Q: What surface does this nanobody cover on its target, a Rieske domain-containing protein from Alphaproteobacteria?

Target sequence: MSDAWKSYRGAPAEGAILCDAHDIGEGSLKSIKFGPADFPILIVRSAGTLAAYVNACPHQYLPLDHRGDNVLSADGTVLRCTNHSAGFRVQDGIGVEGLGLNCALDAIPIVVDDDGQIRVHGASAH

Starting nanobody: QVQLQESGGGLVQAGGSLRLSCAASGSLFSEDIVGWYRQAPGKQREFVAISWGSFGNEAGSVKGRFTISRDNAKNTVYLQMNSLEPEDTAVYYCNVHKDDDEYWGQGTQVTVSA

Predicted starting complex, target first:
Amino acid sequence: MSDAWKSYRGAPAEGAILCDAHDIGEGSLKSIKFGPADFPILIVRSAGTLAAYVNACPHQYLPLDHRGDNVLSADGTVLRCTNHSAGFRVQDGIGVEGLGLNCALDAIPIVVDDDGQIRVHGASAH
Amino acid sequence: QVQLQESGGGLVQAGGSLRLSCAASGSLFSEDIVGWYRQAPGKQREFVAISWGSFGNEAGSVKGRFTISRDNAKNTVYLQMNSLEPEDTAVYYCNVHKDDDEYWGQGTQVTVSA
């Protein structure tokens, strides 16, 4: 997995707790502004995937949900930018529609810990 | 309504530095999204830098050379431009997103001579 998410100013530390995994149901997403930096994170559970991305659409790096909440496609397979005609595959953030082609979201590696918390991956709590 | 006015542009030799300023007519809060864009003759406007809170990023072509910053007490956004190259020649625009509203400045010309 790429380390590009670490290159952003304000990126969360490895091991940081992002949210309770229970708060994200199948076919839904959660937009988080993490920590004092208000670091923009998008967490999605859909189609057998639980994934987190830097919530910054390539090209202008605005949050995908900046202009509205209609980010997840009806079939749960694509994350769409509300600012641009760009869509990214839920499973890996690879651009698959419009201006997202030849681009990708920056994935944040995550695990669910023994307490059911979504945590930035890198250091095992155990 | 917020009005934005850029300043600090001009003619500079390659390798030189400039600092652009963008004065906002209203208050800037940490959650407001601030950015810089540029447009060279015959090209589309392109992203240069963005910031809110402590989050920020710069375009790959300027990363390490350009830095966005701001002083919310002065309602001013800055772009520090170092190691300027002729390819940086463009009109530079300040941009602010406040809630659902987007504001643009008039632009300031930066010309980098060989």
């Amino acid at each position: 997995m790429s380390d590009a998410w670490k290159s952003y100013r304000g990126a969360p530390a490895e091991g940081a707790i992002l949210c309770d995994a229970h708060d994200i149901g199948e076919g839904s997403l959660k937009s988080i502004k993490f920590g004092p930096a208000d670091f923009p994170i998008l967490i999605v559970r859909s189609a057998g995937t639980l994934a987190a991305y830097v919530n910054a659409c390539p090209h202008q790096y605005l949050p995908l949900d900046h202009r509205g909440d209609n980010v997840l496609s009806a079939d749960g397979t694509v994350l769409r930018c509300t600012n641009h005609s760009a869509g990214f595959r839920v499973q890996d953030g690879i651009g698959v529609e419009g201006l997202g082609l030849n681009c990708a979201l920056d994935a944040i590696p995550i695990v669910v810990d023994d307490d059911g918390q979504i945590r930035v991956h890198g250091a095992s709590a155990h | 309504q917020v009005q934005l006015q850029e300043s600090g542009g001009g003619l500079v030799q390659a390798g030189g530095s400039l600092r652009l300023s963008c004065a906002a007519s209203g208050s800037l809060f940490s959650e407001d999204i601030v950015g810089w864009y540029r447009q060279a003759p015959g090209k589309q406007r392109e992203f240069v830098a963005i910031s809110w809170g402590s989050f920020g990023n710069e375009a790959g072509s300027v990363k390490g050379r350009f830095t966005i910053s701001r002083d919310n007490a002065k309602n001013t956004v800055y772009l520090q431009m170092n190691s300027l190259e002729p390819e940086d020649t463009a009109v530079y625009y300040c941009n602010v997103h406040k809630d659902d509203d987007e504001y643009w400045g008039q632009g300031t010309q930066v010309t980098v001579s060989a």

A: It covers mostly loops, in three stretches of the target: Tyr8 and Arg9, Ala37 to Pro40, and Gln60 to Arg67. The binder's CDR2 reaches all three, while its CDR1, CDR3 and framework mainly meet the last. Numbering is sequential along each chain and follows no antibody scheme. None of these binders has been made or assayed, so every structure and binding effect is a prediction.

Q: What does D100F do in the binder's CDR3?

A: Asp100 only grazes the target's Arg67. Stability is predicted to stay about the same. Phe100 lies against Arg67 and forms a backbone hydrogen bond to it, and the binder's Asp99 gains one to the target's His66. Framework Phe47 loses contact with the target's Gln60, perhaps offsetting the gains. The starting design remains the current lead.

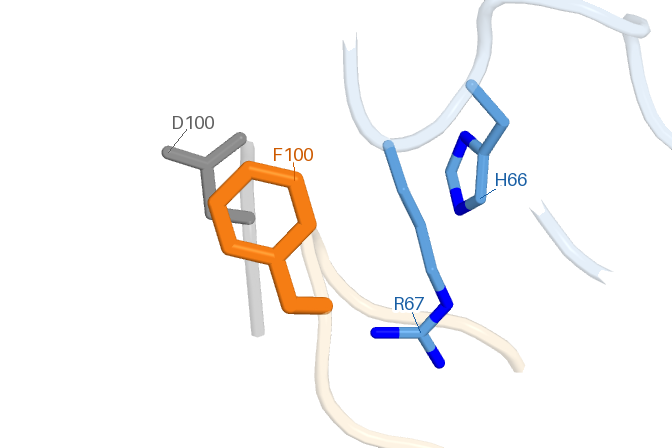
D100F beside the target's His66 and Arg67, with the old side chain gray, the new one orange and target residues blue. The close-ups each come from a single predicted structure, whose polar contacts are dashed; only those that persist from model to model count as bonds in the text.

Q: What about S54G, in CDR2?

A: Ser54 rests against the target's Ala37. Removing its side chain is predicted to stabilize the complex greatly, and this mutant becomes the current lead. Gly54 forms a backbone-to-backbone hydrogen bond with Ala37. Glycine can adopt backbone angles that other residues resist, which probably lets the loop settle into this pairing.

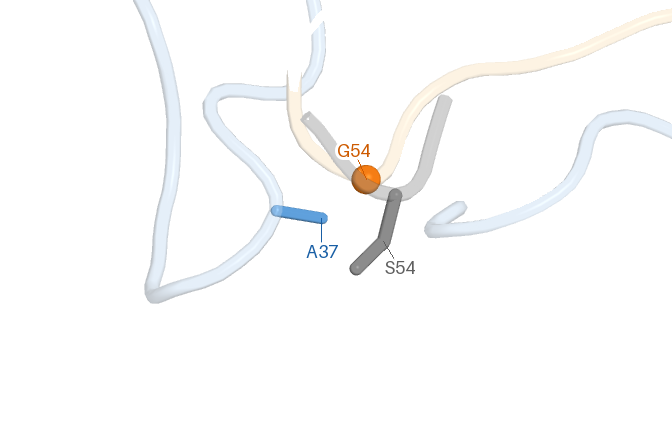
S54G next to the target's Ala37.

Q: And N57F, in the same loop?

A: Asn57 contacts the target's Tyr8. The mutation is predicted to stabilize the complex and is carried forward. Phe57 touches Tyr8 and also the target's Tyr61, so its larger, nonpolar ring likely helps by bridging aromatic residues from separate stretches.

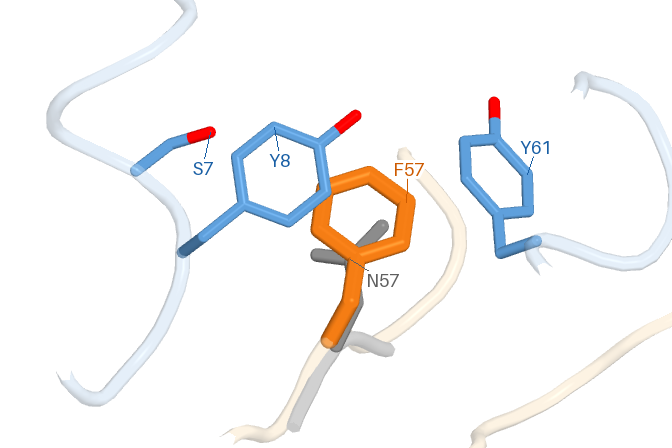
N57F with the target's Ser7, Tyr8 and Tyr61.

Q: How does I50P fare?

A: Ile50, in CDR2, sits against the target's Tyr61 and Leu62. Proline is predicted to destabilize the complex severely and is dropped. The mutant cannot be placed reliably on the target, so its contacts are unknown. Proline lacks a backbone NH and may distort the binder here, besides removing isoleucine's hydrophobic reach.

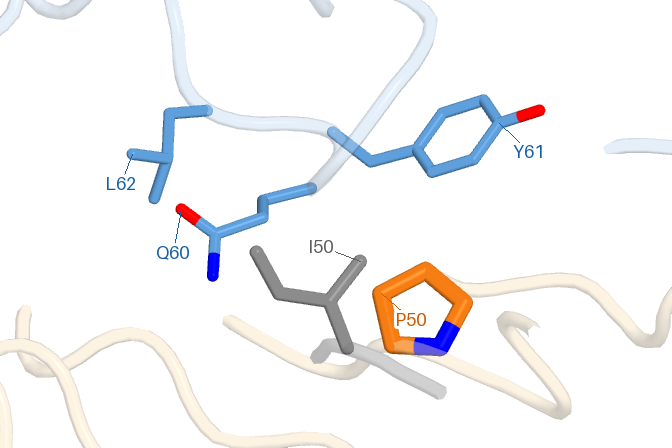
I50P near the target's Gln60, Tyr61 and Leu62.

Q: What happens with G53K?

A: Gly53, in CDR2, just brushes the target's Ala37. Lysine is predicted to stabilize the complex, and it joins the current lead. It contacts Ala37 and forms a salt bridge with the target's Asp38, while the binder's Asp100 gains a backbone hydrogen bond to the target's Arg67. Pairing with the acidic Asp38 is the likeliest benefit.

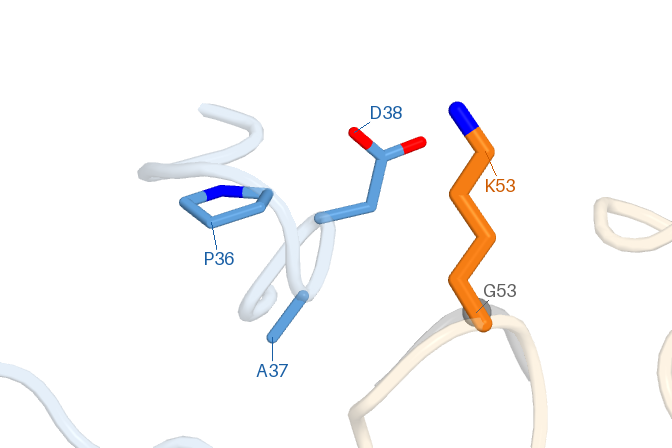
G53K beside the target's Pro36, Ala37 and Asp38.

Q: What does I50L do?

A: Ile50 still touches the target's Tyr61 and Leu62. Its isomer leucine is predicted to destabilize the complex, so isoleucine stays. Leu50 keeps Tyr61 but loses Leu62. The two are similarly hydrophobic, which suggests that shape matters: isoleucine branches closer to the backbone and apparently fits against both target residues.

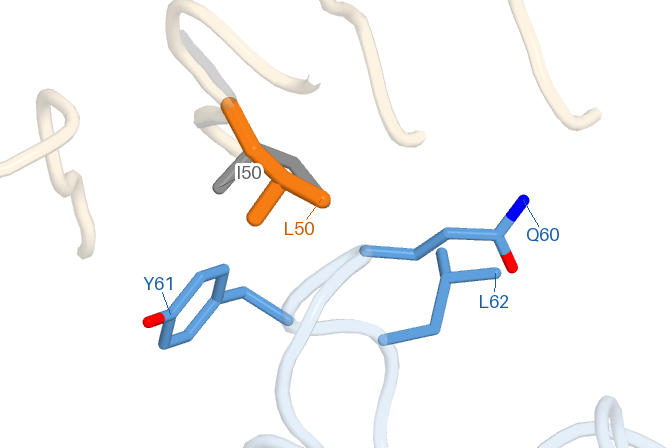
I50L with the target's Gln60, Tyr61 and Leu62.

Q: And D100N?

A: Asp100 now has a backbone hydrogen bond to the target's Arg67. Predicted stability hardly moves, and the mutation is not kept. Asn100 retains that bond, though the binder's Glu102 loses its salt bridge with Arg67. With phenylalanine also neutral, the side chain at this position seems to matter little.

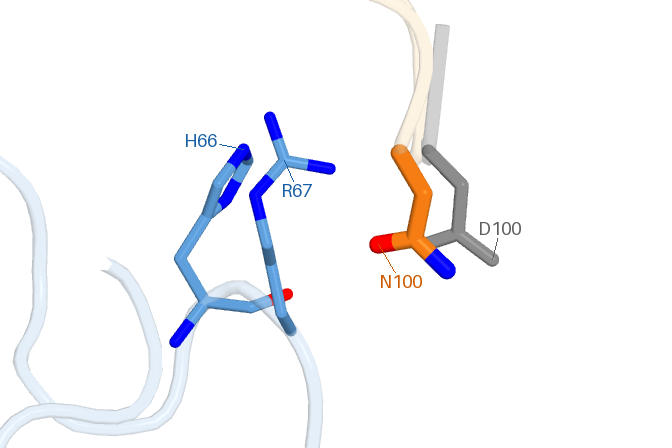
D100N near the target's His66 and Arg67.

Q: What is the effect of F55W?

A: Phe55, in CDR2, nestles among the target's Tyr8, Phe39 and Pro40, and its backbone hydrogen-bonds with that of the target's Ala37. Tryptophan is predicted to destabilize the complex strongly, so Phe55 remains. Trp55 keeps all those contacts, and the binder's Trp52 newly touches the target's Lys33, but Gly54 loses its backbone bond to Ala37. The bigger ring may push the loop out of position.

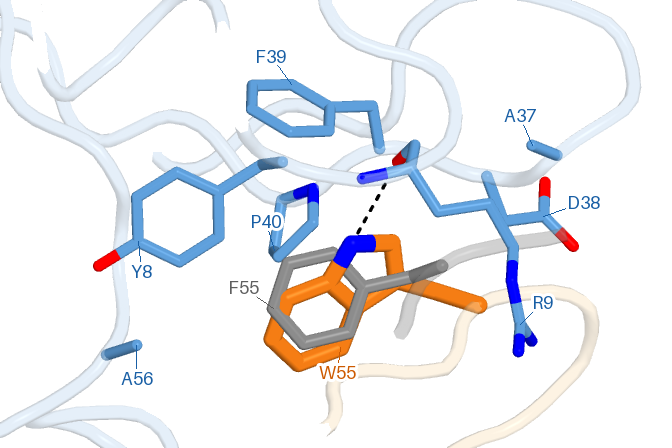
F55W among the target's Tyr8, Arg9, Ala37, Phe39 and Pro40.

Q: What about its neighbor, with G56Y?

A: Gly56 forms a backbone-to-backbone hydrogen bond with the target's Arg9. The prediction is a much less stable complex, and the current lead stands. Tyr56 leans on Arg9 without that bond. The binder also loses Phe55's bond to the target's Ala37, His97's to His66, and Glu102's salt bridge with Arg67. A bulky side chain probably prevents close backbone approach and shifts the whole binder.

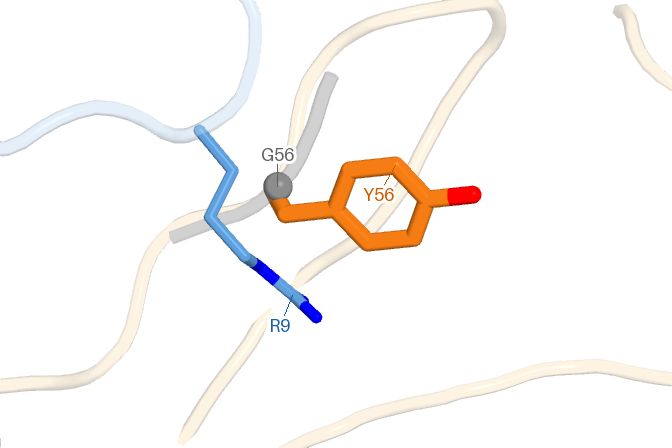
G56Y beside the target's Arg9.

Q: How does S51Y turn out?

A: Ser51, in CDR2, has only a glancing contact with the target's Arg9. Tyrosine is predicted to destabilize the complex and is set aside. It lies against Arg9, and framework Ile68 regains a backbone hydrogen bond to that residue. These added contacts do not explain the decline.

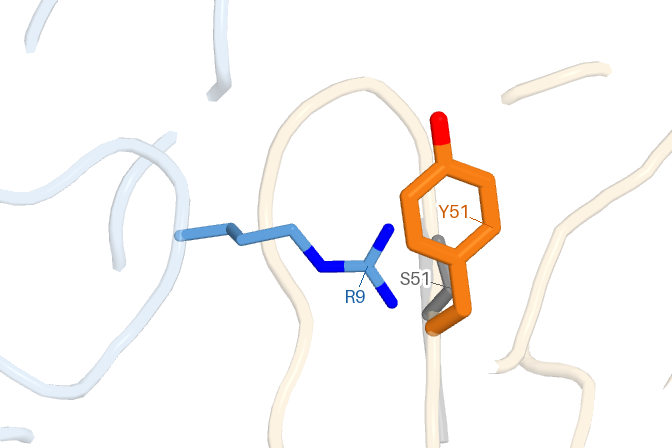
S51Y next to the target's Arg9.

Q: And G56P?

A: Gly56 again starts with its backbone paired to the target's Arg9. This mutation is predicted to destabilize the complex sharply and is not adopted. No trustworthy binding arrangement emerges. Proline's ring restricts the backbone and removes its hydrogen-bond donor, and either change could prevent the pairing.

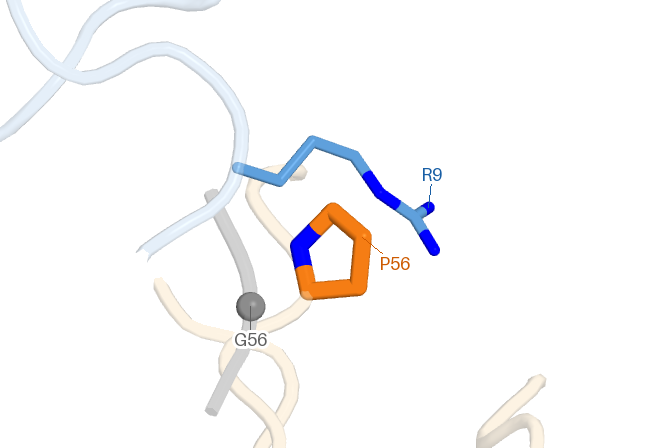
G56P near the target's Arg9.

Q: What does W52R do?

A: Trp52, in CDR2, touches the target's Pro40 and Pro63 and hydrogen-bonds to the backbone of Asp38. Arginine is predicted to stabilize the complex, making this mutant the current lead. Arg52 trades those contacts for a salt bridge with Asp38 and lies against the target's Lys33, despite their like charges. The binder's Phe47 gains the target's His59, while Glu102 loses its bridge to Arg67. The attraction to Asp38 plausibly outweighs the costs.

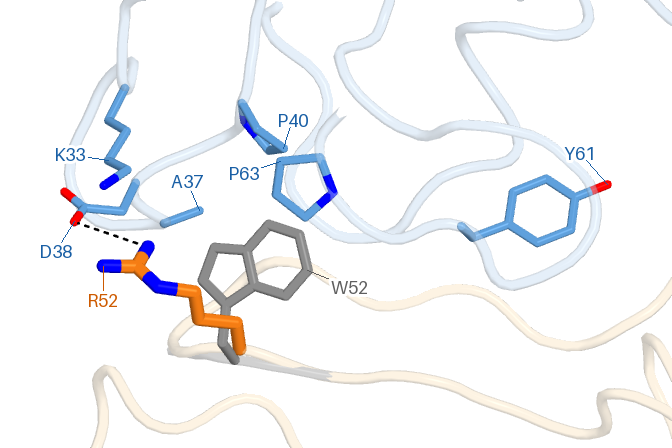
W52R with the target's Lys33, Asp38, Pro40 and Pro63.

Q: What if that position changes again, with R52N?

A: Arg52 bridges to the target's Asp38 and sits close to Lys33. Asparagine is predicted to destabilize the complex, so arginine is retained. Asn52 only skims the target's Ala37 and Pro63. The binder's Phe55 gains contact with the target's Ala56, but His97 loses its hydrogen bond to His66. Being short and neutral, asparagine removes any repulsion from Lys33 but also the salt bridge, which seems to matter more.

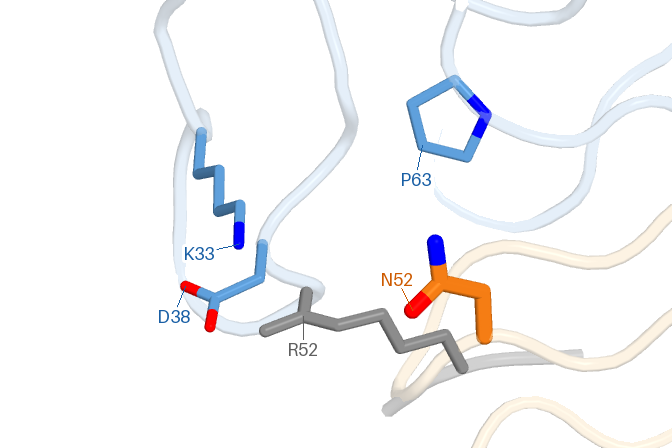
R52N near the target's Lys33, Asp38 and Pro63.

Q: How does G56Y behave now that the binder carries Arg52?

A: Gly56 still pairs with the backbone of the target's Arg9. Once more tyrosine is predicted to destabilize the complex greatly, and glycine stays. Side-chain contact with Arg9 replaces the hydrogen bond. The binder's Ile33 gains the target's His66, but Phe47 loses His59, and Arg52 loses both Lys33 and its bridge to Asp38. In both backgrounds, bulk here appears to disturb distant contacts.

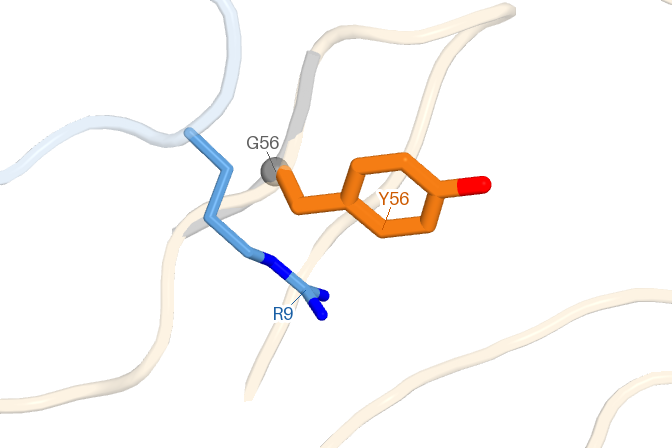
G56Y beside the target's Arg9, in the binder carrying Arg52.

Q: What about G54Y?

A: Gly54 hydrogen-bonds to the target's Ala37, backbone to backbone. A large loss of stability is predicted, so the current lead is unchanged. Tyr54 touches the target's Pro36 and Ala37 but lacks the hydrogen bond, as serine did. The position likely needs glycine's flexibility or small size more than extra contact area.

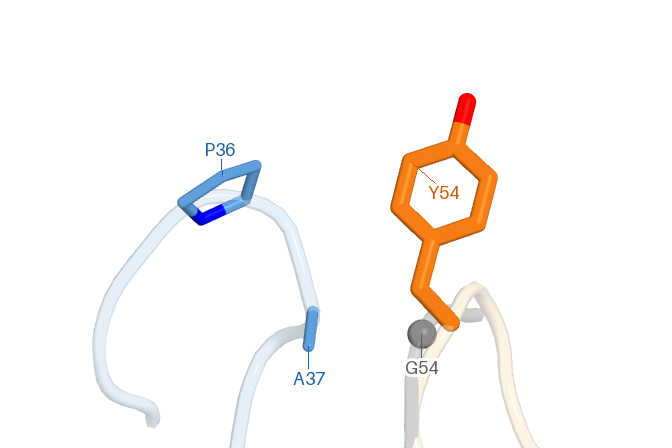
G54Y with the target's Pro36 and Ala37.

Q: And K53Y?

A: Lys53 lies along the target's Asp38 and forms a salt bridge with it. Swapping in tyrosine is predicted to destabilize the complex, and lysine is kept. Tyr53 still touches Asp38 but has no charge to pair with it, and the binder's Arg52 loses contact with the target's Lys33. This suggests that lysine contributes through its charge, beyond simply filling space.

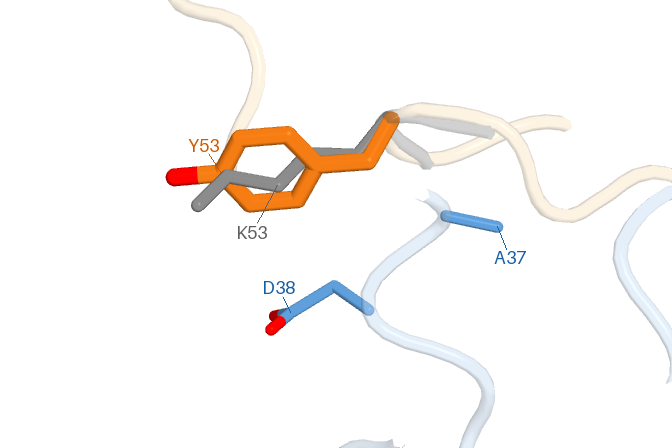
K53Y beside the target's Ala37 and Asp38.

Q: What comes of I50G?

A: Ile50 spans the target's Tyr61 and Leu62. Glycine is predicted to destabilize the complex heavily and is discarded. Gly50 makes no lasting contact with the target, and the binder's Phe47 loses the target's His59. Removing the side chain probably leaves a gap in the hydrophobic interface, a greater loss than leucine's imperfect fit.

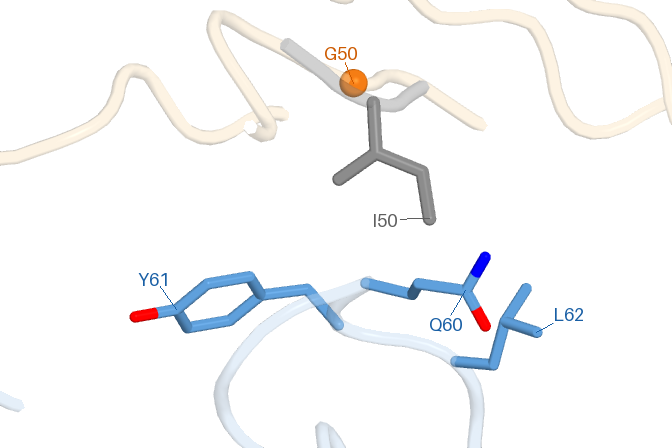
I50G near the target's Gln60, Tyr61 and Leu62.

Q: What does F55V do?

A: Phe55 sits among the target's Tyr8, Phe39 and Pro40. With valine, the complex is predicted to be far less stable, so phenylalanine stays. The mutant's position on the target is too uncertain to assign contacts. Valine may be too small for this site, just as tryptophan seems too large.

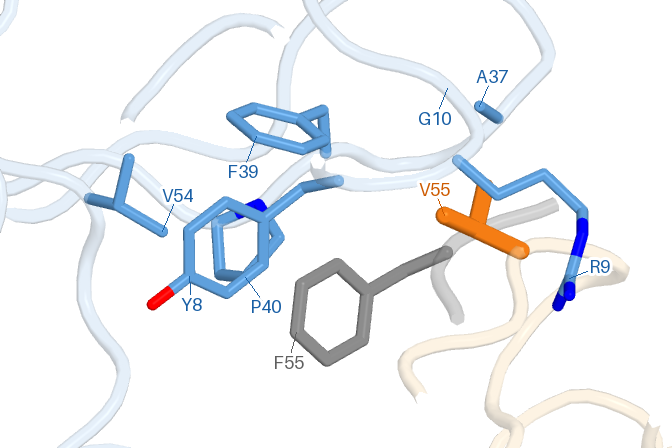
F55V laid onto the earlier design's pose, with the target's Tyr8, Arg9, Phe39 and Pro40.

Q: Which design comes out best overall?

A: It is the current lead, carrying S54G, N57F, G53K and W52R, all in CDR2. Together they are predicted to stabilize the complex greatly relative to the start, and the modelled interface is confident.

Final nanobody: QVQLQESGGGLVQAGGSLRLSCAASGSLFSEDIVGWYRQAPGKQREFVAISRKGFGFEAGSVKGRFTISRDNAKNTVYLQMNSLEPEDTAVYYCNVHKDDDEYWGQGTQVTVSA

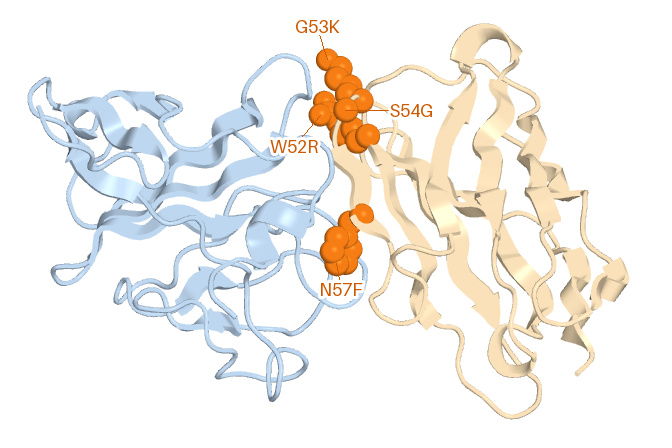
The whole final complex, with the target pale blue, the binder pale orange and side chains that differ from the start as orange spheres.

Q: What does this target want from a binder?

A: The predictions favor a CDR2 that combines backbone pairing, fitted hydrophobic side chains and positive charge. Glycines at binder positions 54 and 56 pair with the backbones of the target's Ala37 and Arg9. Phe55 fits among the target's Tyr8, Phe39 and Pro40, Phe57 joins Tyr8 to Tyr61, and Ile50 covers Tyr61 and Leu62. Long, positive side chains at binder positions 52 and 53 meet the target's Asp38.

Other binder residues support this core, though no mutation probes them: Glu58 bridges to the target's Arg9, Tyr37 and Phe47 cover the His59 to Tyr61 stretch, and Ile33 and His97 touch Leu62. Binder position 100 tolerates each side chain tried.

The predictions disfavor tyrosine at binder positions 51, 53, 54 and 56, proline at 50 and 56, a short neutral residue at 52, and changes in size or shape at 50 and 55. Added contact is a poor trade in these models when it costs a CDR2 backbone hydrogen bond or a salt bridge to the target's Asp38.